# Side-chain requirements for a nanobody against LPP20

The target is the LPP20 lipoprotein from Gammaproteobacteria, and the sequence used here may represent a single domain of it. The site addressed by the nanobody (VHH) spans helices and neighbouring strands, where arginines lie among polar amides and a few hydrophobic side chains.

Target sequence: MKPALKVMAVAGLSALFLAGCSSKTTEPSAHVAQPAPVQQCEHGPGVPAPMWVCNPFMEGGMAAIGEGRPNPANDRNLQRRQAVANARQSLAEEMSVKVQGMLTDWVRSTGAGSGQTYESNIENVTRQVADQTLQGSRQMNQWFAPDGTLVVLVGMPEQQQIGDNIRSSLRNDEALYQQFSSKQALEALDARINQEFGIRR

Starting nanobody sequence: QVKLEESGGGLVQAGGSLRLSCAASGSTISDYYVGWFRQAPGKEREFVADINWDGRLTYYADSVKGRFTIYRDNYKNTVYLQMNSLKPEDTAVYYCNADNEDTGEEYWGQGTQVTVSS

The predicted pose of the binder on its target:
């Protein structure tokens, strides 16, 4: 039976709540309308920047920023290479932290002991995934600050299957794979991958 | 090996237009940043414009913003520089540069002369 909970979850009541509140507040201030959205990202005091400079984000994937300082020769290729290299290093580090944490929690949750029992195996899998991330990453955006600093956004442009990288690197680790390859454990791994990285199966 | 060949230069009156082409051969440049640089007699080579591999990101030197447009056609393995409202100070040899951020490979063309008469 589809109970009233489904009707309540459809947010019919929520929509009525929001519509009632919002319609009453907008009309009296039409003369000032209301402020345009405020730019909330700055790169240094008083320097507005795109939001991805402050909060690197890429839909369905991972991203990081990197900076390249101006150089005396005005060599843009050198500046860009420095910025991209810095971003790639940050991306690999972020990936490593997330993957290692996820695998440690996954090992603990499947009942085979603590994640410390398999610490070196988890570190090896994590390193393989981080290396694959470096190889698959590309610059996705750029911004020049007024002082000439280049900021780049680097991420995985084709939404590489981060999950596939994790699964294949896990299969390469015989101890982890044989211990944790039950159907239930692999389904739990997939759920954690989707939660952590927002990736479609 | 990538080989770059610039074309489209020549003599033009001030206020006129030219379109430069940078055609690549040997291998595709679809994974390369491509830039235009120029060098006037007695001056250092200076950046003009660049474009990333898929054409979404472009950047222009202040001296050419609003007058020059860089774009690429990866099917033709070619990058273009549309130069409008040309001024005598745009007179230079224009060079194409292809740079691969993944491999560190970098290639230069031999240049094409642009002369803008007043």
């Amino acid at each position: 039976m589809k109970p009233a909970l489904k009707v309540m979850a459809v947010a019919g009541l929520s929509a009525l709540f929001l519509a009632g509140c919002s319609s009453k507040t907008t009309e009296p201030s039409a003369h000032v309308a209301q402020p345009a959205p405020v730019q909330q990202c700055e790169h240094g005091p008083g320097v507005p920047a795109p939001m991805w400079v402050c909060n690197p984000f890429m839909e369905g994937g991972m991203a990081a920023i990197g900076e390249g300082r101006p150089n005396p020769a005005n060599d843009r290729n050198l500046q860009r290479r420095q910025a991209v290299a810095n971003a790639r290093q940050s991306l690999a580090e972020e990936m490593s932290v997330k993957v290692q944490g996820m695998l440690t929690d996954w090992v603990r949750s499947t009942g085979a002991g603590s994640g410390q029992t398999y610490e070196s195996n988890i570190e090896n899998v994590t390193r393989q995934v981080a290396d694959q991330t470096l190889q698959g990453s590309r610059q996705m955006n750029q911004w020049f600050a007024p002082d000439g600093t280049l900021v780049v956004l680097v991420g995985m442009p084709e939404q590489q299957q981060i999950g596939d990288n994790i699964r294949s690197s896990l299969r390469n680790d015989e101890a982890l794979y044989q211990q944790f390859s039950s159907k239930q454990a692999l389904e739990a791994l997939d759920a954690r991958i989707n939660q952590e990285f927002g990736i479609r199966r | 090996q990538v080989k770059l060949e610039e074309s489209g230069g020549g003599l033009v009156q001030a206020g006129g237009s030219l379109r430069l082409s940078c055609a690549a051969s040997g291998s595709t440049i679809s994974d390369y940043y491509v830039g235009w640089f120029r060098q006037a007699p007695g001056k250092e080579r200076e950046f003009v414009a660049d474009i990333n591999w898929d054409g979404r990101l472009t950047y222009y030197a202040d001296s050419v913003k609003g007058r020059f447009t860089i774009y690429r056609d990866n099917y033709k393995n070619t990058v273009y520089l549309q130069m409008n409202s040309l001024k005598p100070e745009d007179t230079a040899v224009y060079y194409c540069n292809a740079d691969n951020e993944d491999t560190g490979e970098e290639y230069w063309g031999q240049g094409t002369q642009v002369t803008v008469s007043s």

Residues are numbered sequentially along each chain, without an antibody numbering scheme. All structures and changes in binding described here come from computation, and none has been measured.

The helical part of the target site carries R76, N77, R80, R81, V84, R88 and Q135, while the strand part includes R138 through Q142, along with F144. The nanobody meets this surface with its three complementarity-determining regions (CDRs) and framework residue F47. Each design is made from, and compared with, the best design so far, called the parent. All mutations are in the nanobody.

## 1. D50→E and D99→W

The first design combines D50→E in CDR2 with D99→W in CDR3, and the predicted effect is strongly negative. In the parent, D50 forms a salt bridge with target R80, while D99 rests against target N77 and pairs with R80 and R81. The variant cannot be placed reliably on the target. A bulky, neutral indole plausibly suits these arginines less than a carboxylate does, but the longer acid at position 50 may also contribute.

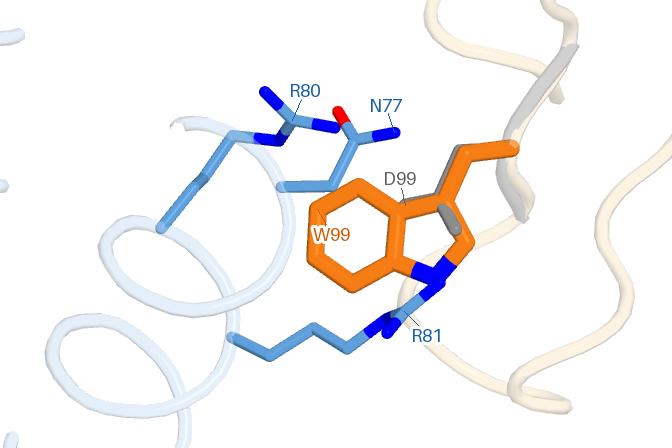
D99→W, with the variant laid onto the parent's pose, showing the old side chain in gray, the new one in orange and target N77, R80 and R81 in blue. Throughout, dashed lines are the polar contacts of just the one model drawn; the text counts only contacts that most of the models share.

## 2. L57→A

L57→A in CDR2 has a strongly negative predicted effect. The parent's leucine lies against target strand residues Q139 and N141, whereas the alanine variant has no dependable binding geometry. A methyl group is probably too short to cover this stretch of strand.

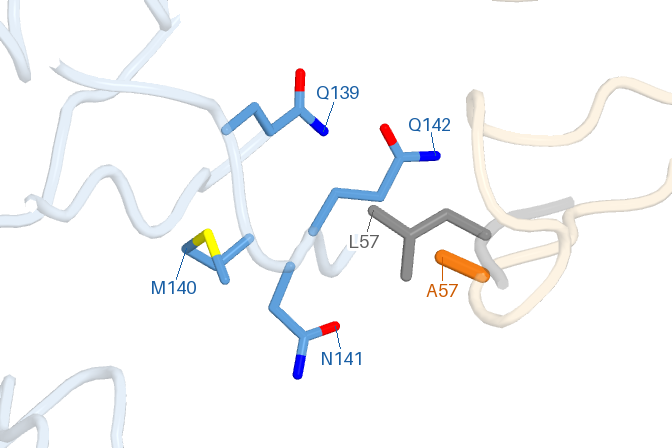
L57→A beside target Q139, M140, N141 and Q142.

## 3. Y33→G

For Y33→G in CDR1, the predicted effect is strongly negative. The tyrosine lies against target R80 and hydrogen-bonds to Q139, linking the helical and strand parts of the site. With glycine, the nanobody's placement becomes uncertain. Loss of that link is a likely cause, perhaps compounded by a more flexible backbone.

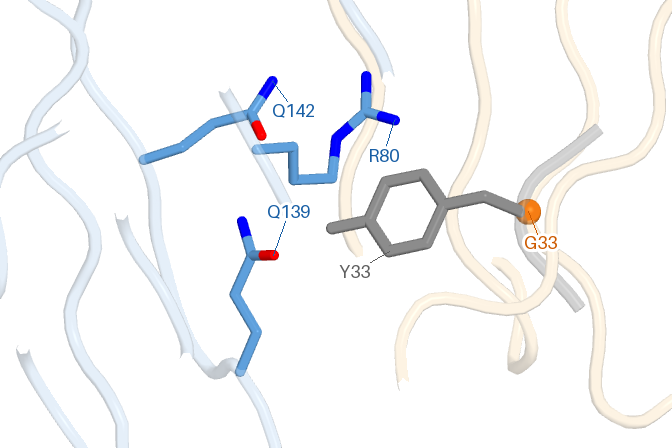
Y33→G with target R80, Q139 and Q142.

## 4. D50→E and D99→H

Pairing D50→E with D99→H gives a negative predicted effect. E50 keeps the salt bridge to target R80, adds packing and a salt bridge with R76, and hydrogen-bonds to Q142. H99 touches target N77 and R81 but lacks the aspartate's salt bridges to R80 and R81. Elsewhere, nanobody L57 gains contact with target M140, and nanobody E101 with target R80.

The lost charge at position 99 may outweigh these additions, although neither mutation is tested alone.

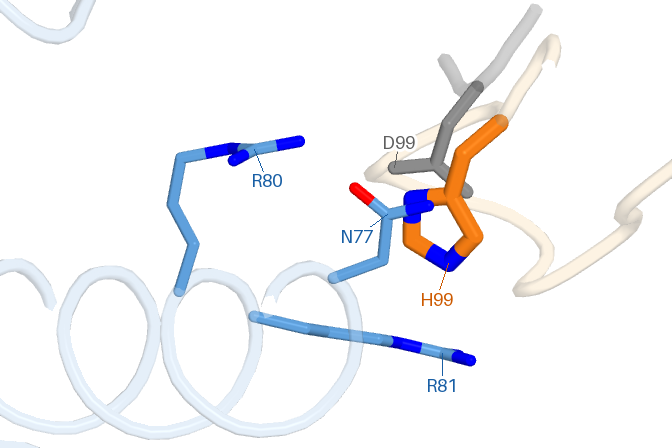
D99→H among target N77, R80 and R81.

## 5. Y59→H

The predicted effect of Y59→H in CDR2 is negative. Histidine sits against target F144 as tyrosine does, but nearby nanobody L57 loses contact with target Q139. The smaller, more polar ring may be a poorer partner for phenylalanine and give less support to the neighbouring packing.

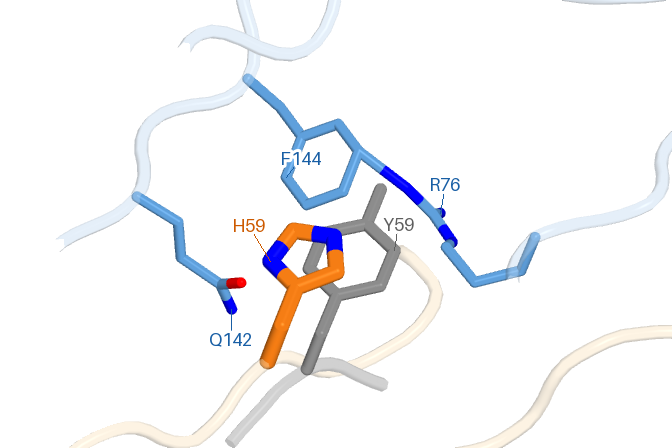
Y59→H near target R76, Q142 and F144.

## 6. L57→F

This design carries L57→F, with a negative predicted effect. Leucine contacts target Q139 and N141, whereas phenylalanine shifts to M140, N141 and Q142, and nanobody Y33 gains packing against target Q139. These contacts do not readily explain the decline. Since alanine also fares poorly, the position seems to suit leucine's intermediate size and branched shape.

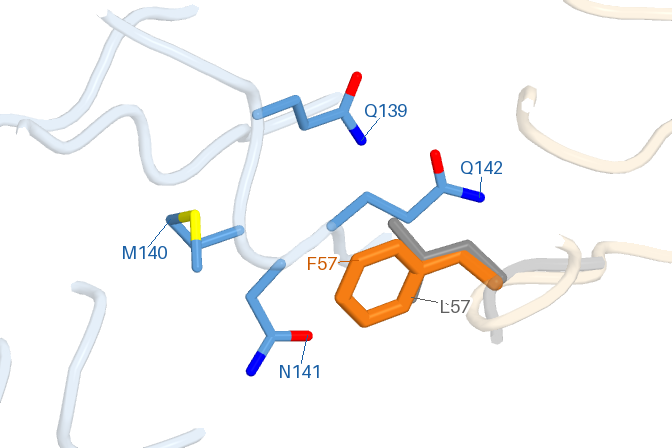
L57→F alongside target Q139, M140, N141 and Q142.

## 7. Y33→L and D102→W

Together, Y33→L in CDR1 and D102→W in CDR3 have a negative predicted effect. They remove the tyrosine that spans target R80 and Q139 and the aspartate that pairs with target R88. No reliable complex emerges, so the new contacts are unknown, and this design alone cannot apportion the loss.

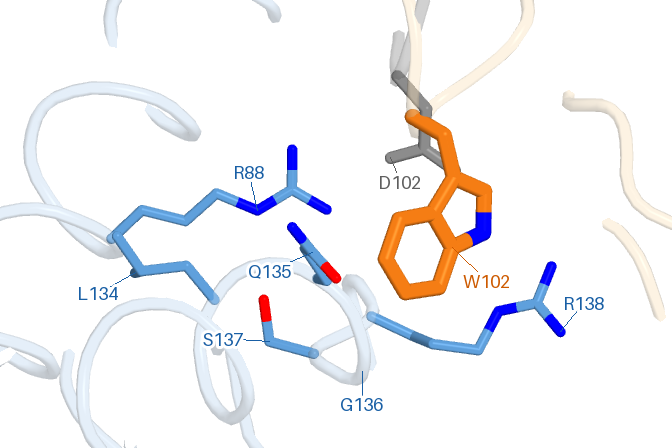
D102→W with target R88 and the segment from L134 to R138.

## 8. Y33→L

When Y33→L is made alone, the predicted effect is negative. The binding geometry is again unresolved, so this mutation could account for the preceding result without the tryptophan. Leucine retains hydrophobic bulk, which may explain why it costs less than glycine. However, it offers neither a flat ring for target R80 nor a hydroxyl for Q139.

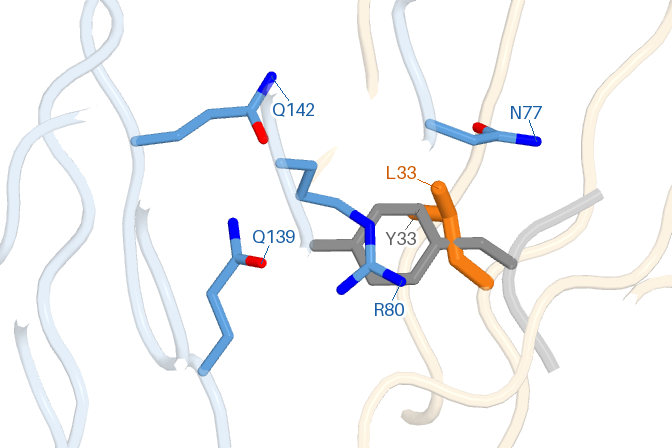
Y33→L near target N77, R80, Q139 and Q142.

## 9. Y33→S and E101→N

A strongly negative predicted effect follows from combining Y33→S with E101→N in CDR3. In the parent, E101 touches target V84 and forms a salt bridge with R88. Asparagine is shorter and uncharged, while serine at position 33 keeps a hydroxyl without tyrosine's ring or reach. The variant has no trustworthy placement, and either mutation could be responsible.

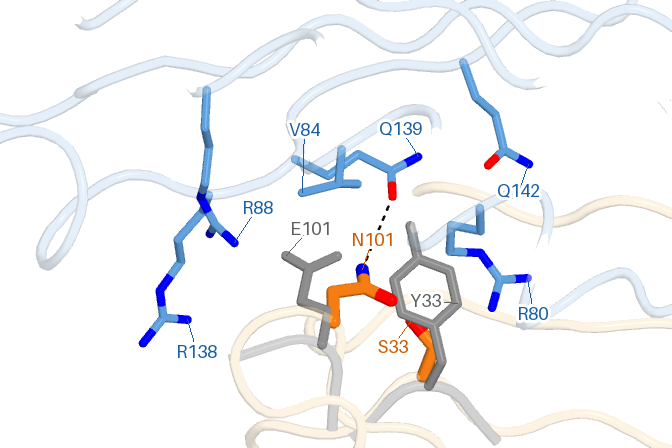
E101→N and Y33→S with target R80, V84, R88, R138, Q139 and Q142.

## 10. E106→Q

E106→Q in CDR3 has a positive predicted effect. Glutamine preserves the glutamate's hydrogen bond to target N77, and nanobody Y33 gains packing against target Q139. Because the glutamate forms no salt bridge, a neutral amide may do the same job at a lower cost of shedding water. The mutation is carried forward, and this design replaces the starting nanobody as parent.

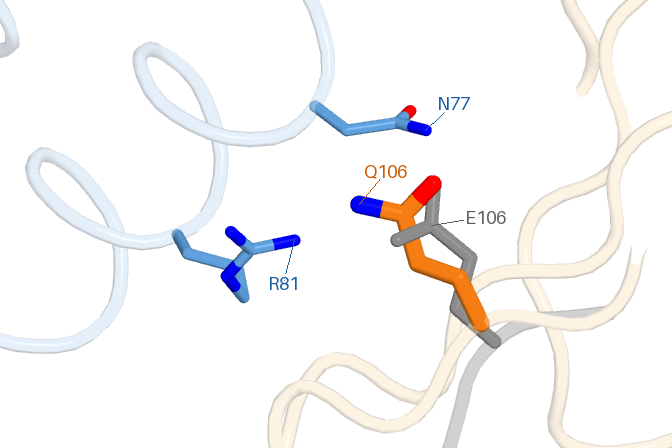
E106→Q beside target N77 and R81.

## 11. Y33→N

With Y33→N, the predicted effect is strongly negative. The parent's tyrosine now lies against both target R80 and Q139 and still hydrogen-bonds to the latter, whereas the asparagine variant cannot be positioned with confidence. Hydrogen-bonding capacity on a short side chain appears to be no substitute for the long aromatic one.

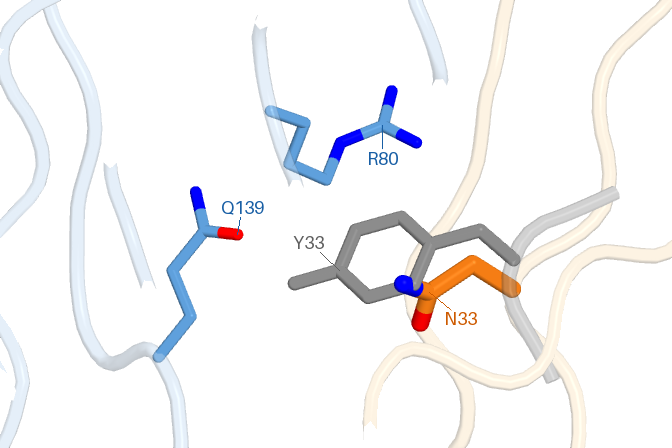
Y33→N with target R80 and Q139.

## 12. D99→E

The predicted effect of D99→E is positive. Like aspartate, glutamate rests against target N77 and forms salt bridges with R80 and R81. Further along CDR3, E101 gains a salt bridge to target R138.

Unlike the earlier tryptophan and histidine, glutamate preserves the negative charge, and its extra methylene may let the loop settle more favorably. This design becomes the parent, carrying both D99→E and E106→Q.

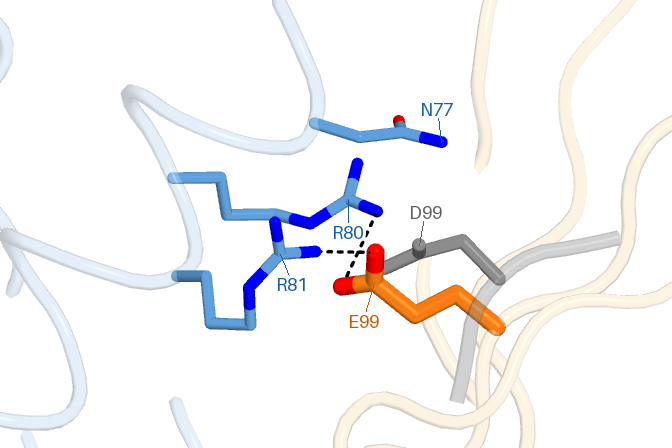
D99→E among target N77, R80 and R81.

## 13. D31→N

For D31→N in CDR1, the predicted effect is essentially neutral. Although D31 forms a salt bridge with target R138 in the starting complex, it only grazes that residue in the current parent, as does asparagine. So marginal a contact probably gains little from charge. The parent is retained, with D31.

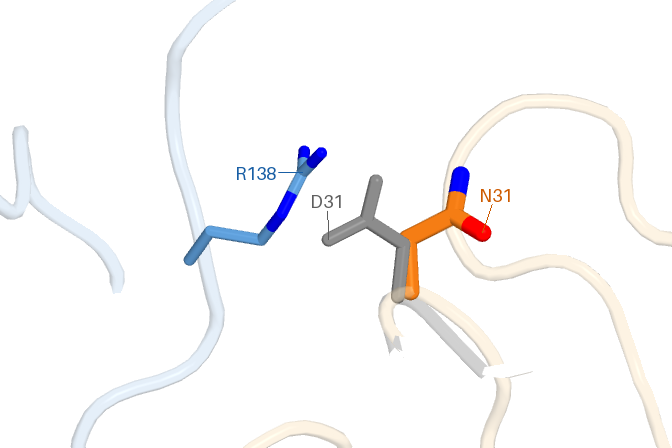
D31→N next to target R138.

## 14. S30→N and D102→Y

Introducing S30→N in CDR1 with D102→Y in CDR3 yields a positive predicted effect. S30 has no persistent contact with the target, and N30 only brushes target R138. At position 102, the parent's salt bridges to target R88 and R138 give way to tyrosine packing against R88, Q135 and R138. The tyrosine also hydrogen-bonds to target R138 and to the backbone of Q135 and S137.

An aromatic ring can lie along arginine side chains while its hydroxyl reaches polar groups, which may more than repay the lost charge. The contacts point to Y102, but no design separates it from N30. Both mutations pass into the new parent.

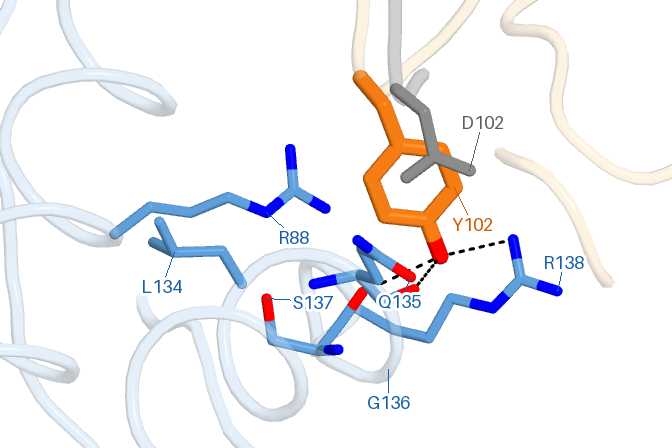
D102→Y with target R88 and the segment from L134 to R138.

## 15. Y33→F and Q106→Y

The combination of Y33→F and Q106→Y has a strongly negative predicted effect. F33 keeps the packing against target R80 and Q139 but loses the hydrogen bond to Q139. Y106 gives up the hydrogen bond to target N77 and finds no lasting contact in its place. Nanobody E99 also loses its salt bridge to target R80, although nanobody W53 gains a hydrogen bond to the backbone of target Q139.

The polar network around target N77 and R80 appears to be disrupted, but the share due to each mutation is unknown.

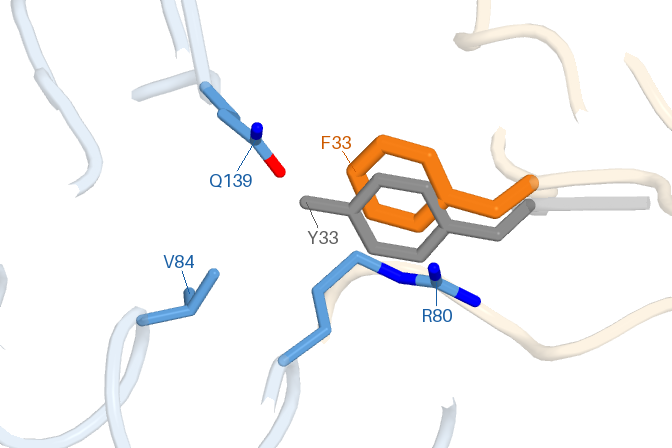
Y33→F near target R80, V84 and Q139.

## 16. N97→D and E101→A

For N97→D with E101→A, both in CDR3, the predicted effect is strongly negative. In the parent, N97 hydrogen-bonds to target N77. E101 forms salt bridges with target R88 and R138, lies against R138 and hydrogen-bonds to the backbone of Q139, while its own backbone bonds to R88.

The variant gives no reliable complex. Alanine cannot supply the glutamate's polar side-chain contacts, and aspartate puts a charge opposite a neutral partner, so either mutation may contribute. Neither is kept.

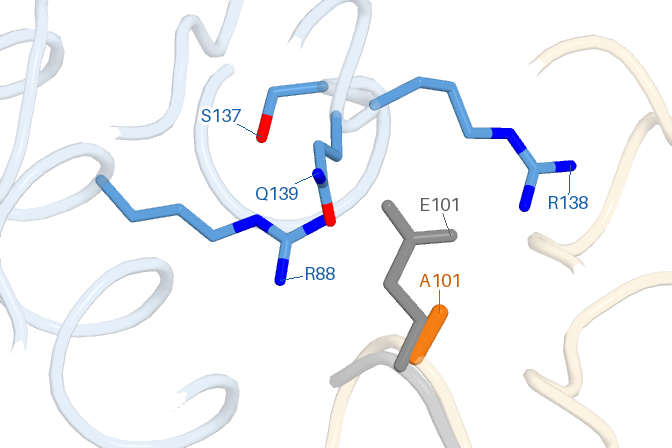
E101→A, with the variant laid onto the parent's pose, beside target R88, S137, R138 and Q139.

## The final design and what the target favors

The best design overall is design 14, which carries S30→N, D99→E, D102→Y and E106→Q. Their combined predicted effect relative to the start is strongly positive, and the interface is modelled with confidence.

Final nanobody sequence: QVKLEESGGGLVQAGGSLRLSCAASGSTINDYYVGWFRQAPGKEREFVADINWDGRLTYYADSVKGRFTIYRDNYKNTVYLQMNSLKPEDTAVYYCNAENEYTGEQYWGQGTQVTVSS

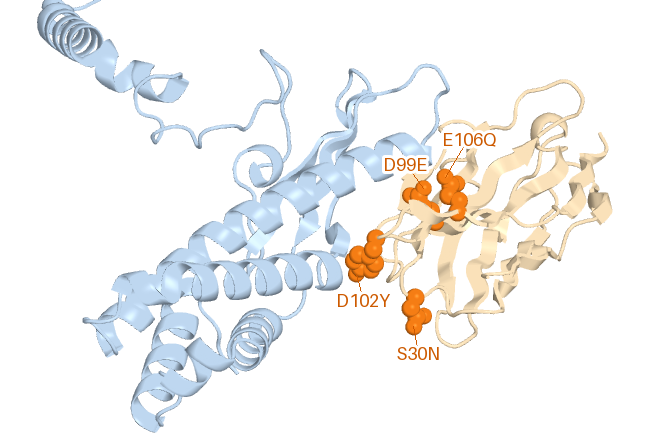
The whole final complex, with the target in pale blue, the nanobody in pale orange and the side chains that differ from the start as orange spheres.

The predictions favor acidic side chains where they pair closely with the target's arginines: nanobody D50 with target R80, E99 with R80 and R81, and E101 with R88 and R138. At position 99, glutamate is preferred to aspartate. Charge is not needed everywhere, however. The neutral amides of nanobody N97 and Q106 hydrogen-bond to target N77, and glutamine outperforms glutamate at 106. Tyrosine at 102, introduced together with N30, appears to suit the surface formed by target R88 and Q135 to R138. Nanobody position 31 tolerates an amide where tested, although D31 again pairs with target R138 in the final model.

For packing, the predictions favor tyrosine at nanobody position 33 to span target R80 and Q139, leucine at 57 against the target strand, and tyrosine over histidine at 59 against target F144. Nanobody F47 and W53 contact target R76 and R138, respectively, but their importance is untested.

The changes predicted to be unfavorable are replacing Y33, making L57 much smaller or bulkier, and shrinking the ring at 59. On the less direct evidence of paired mutations, the predictions also argue against removing the acids at 99 and 101 or placing a large aromatic residue at 106.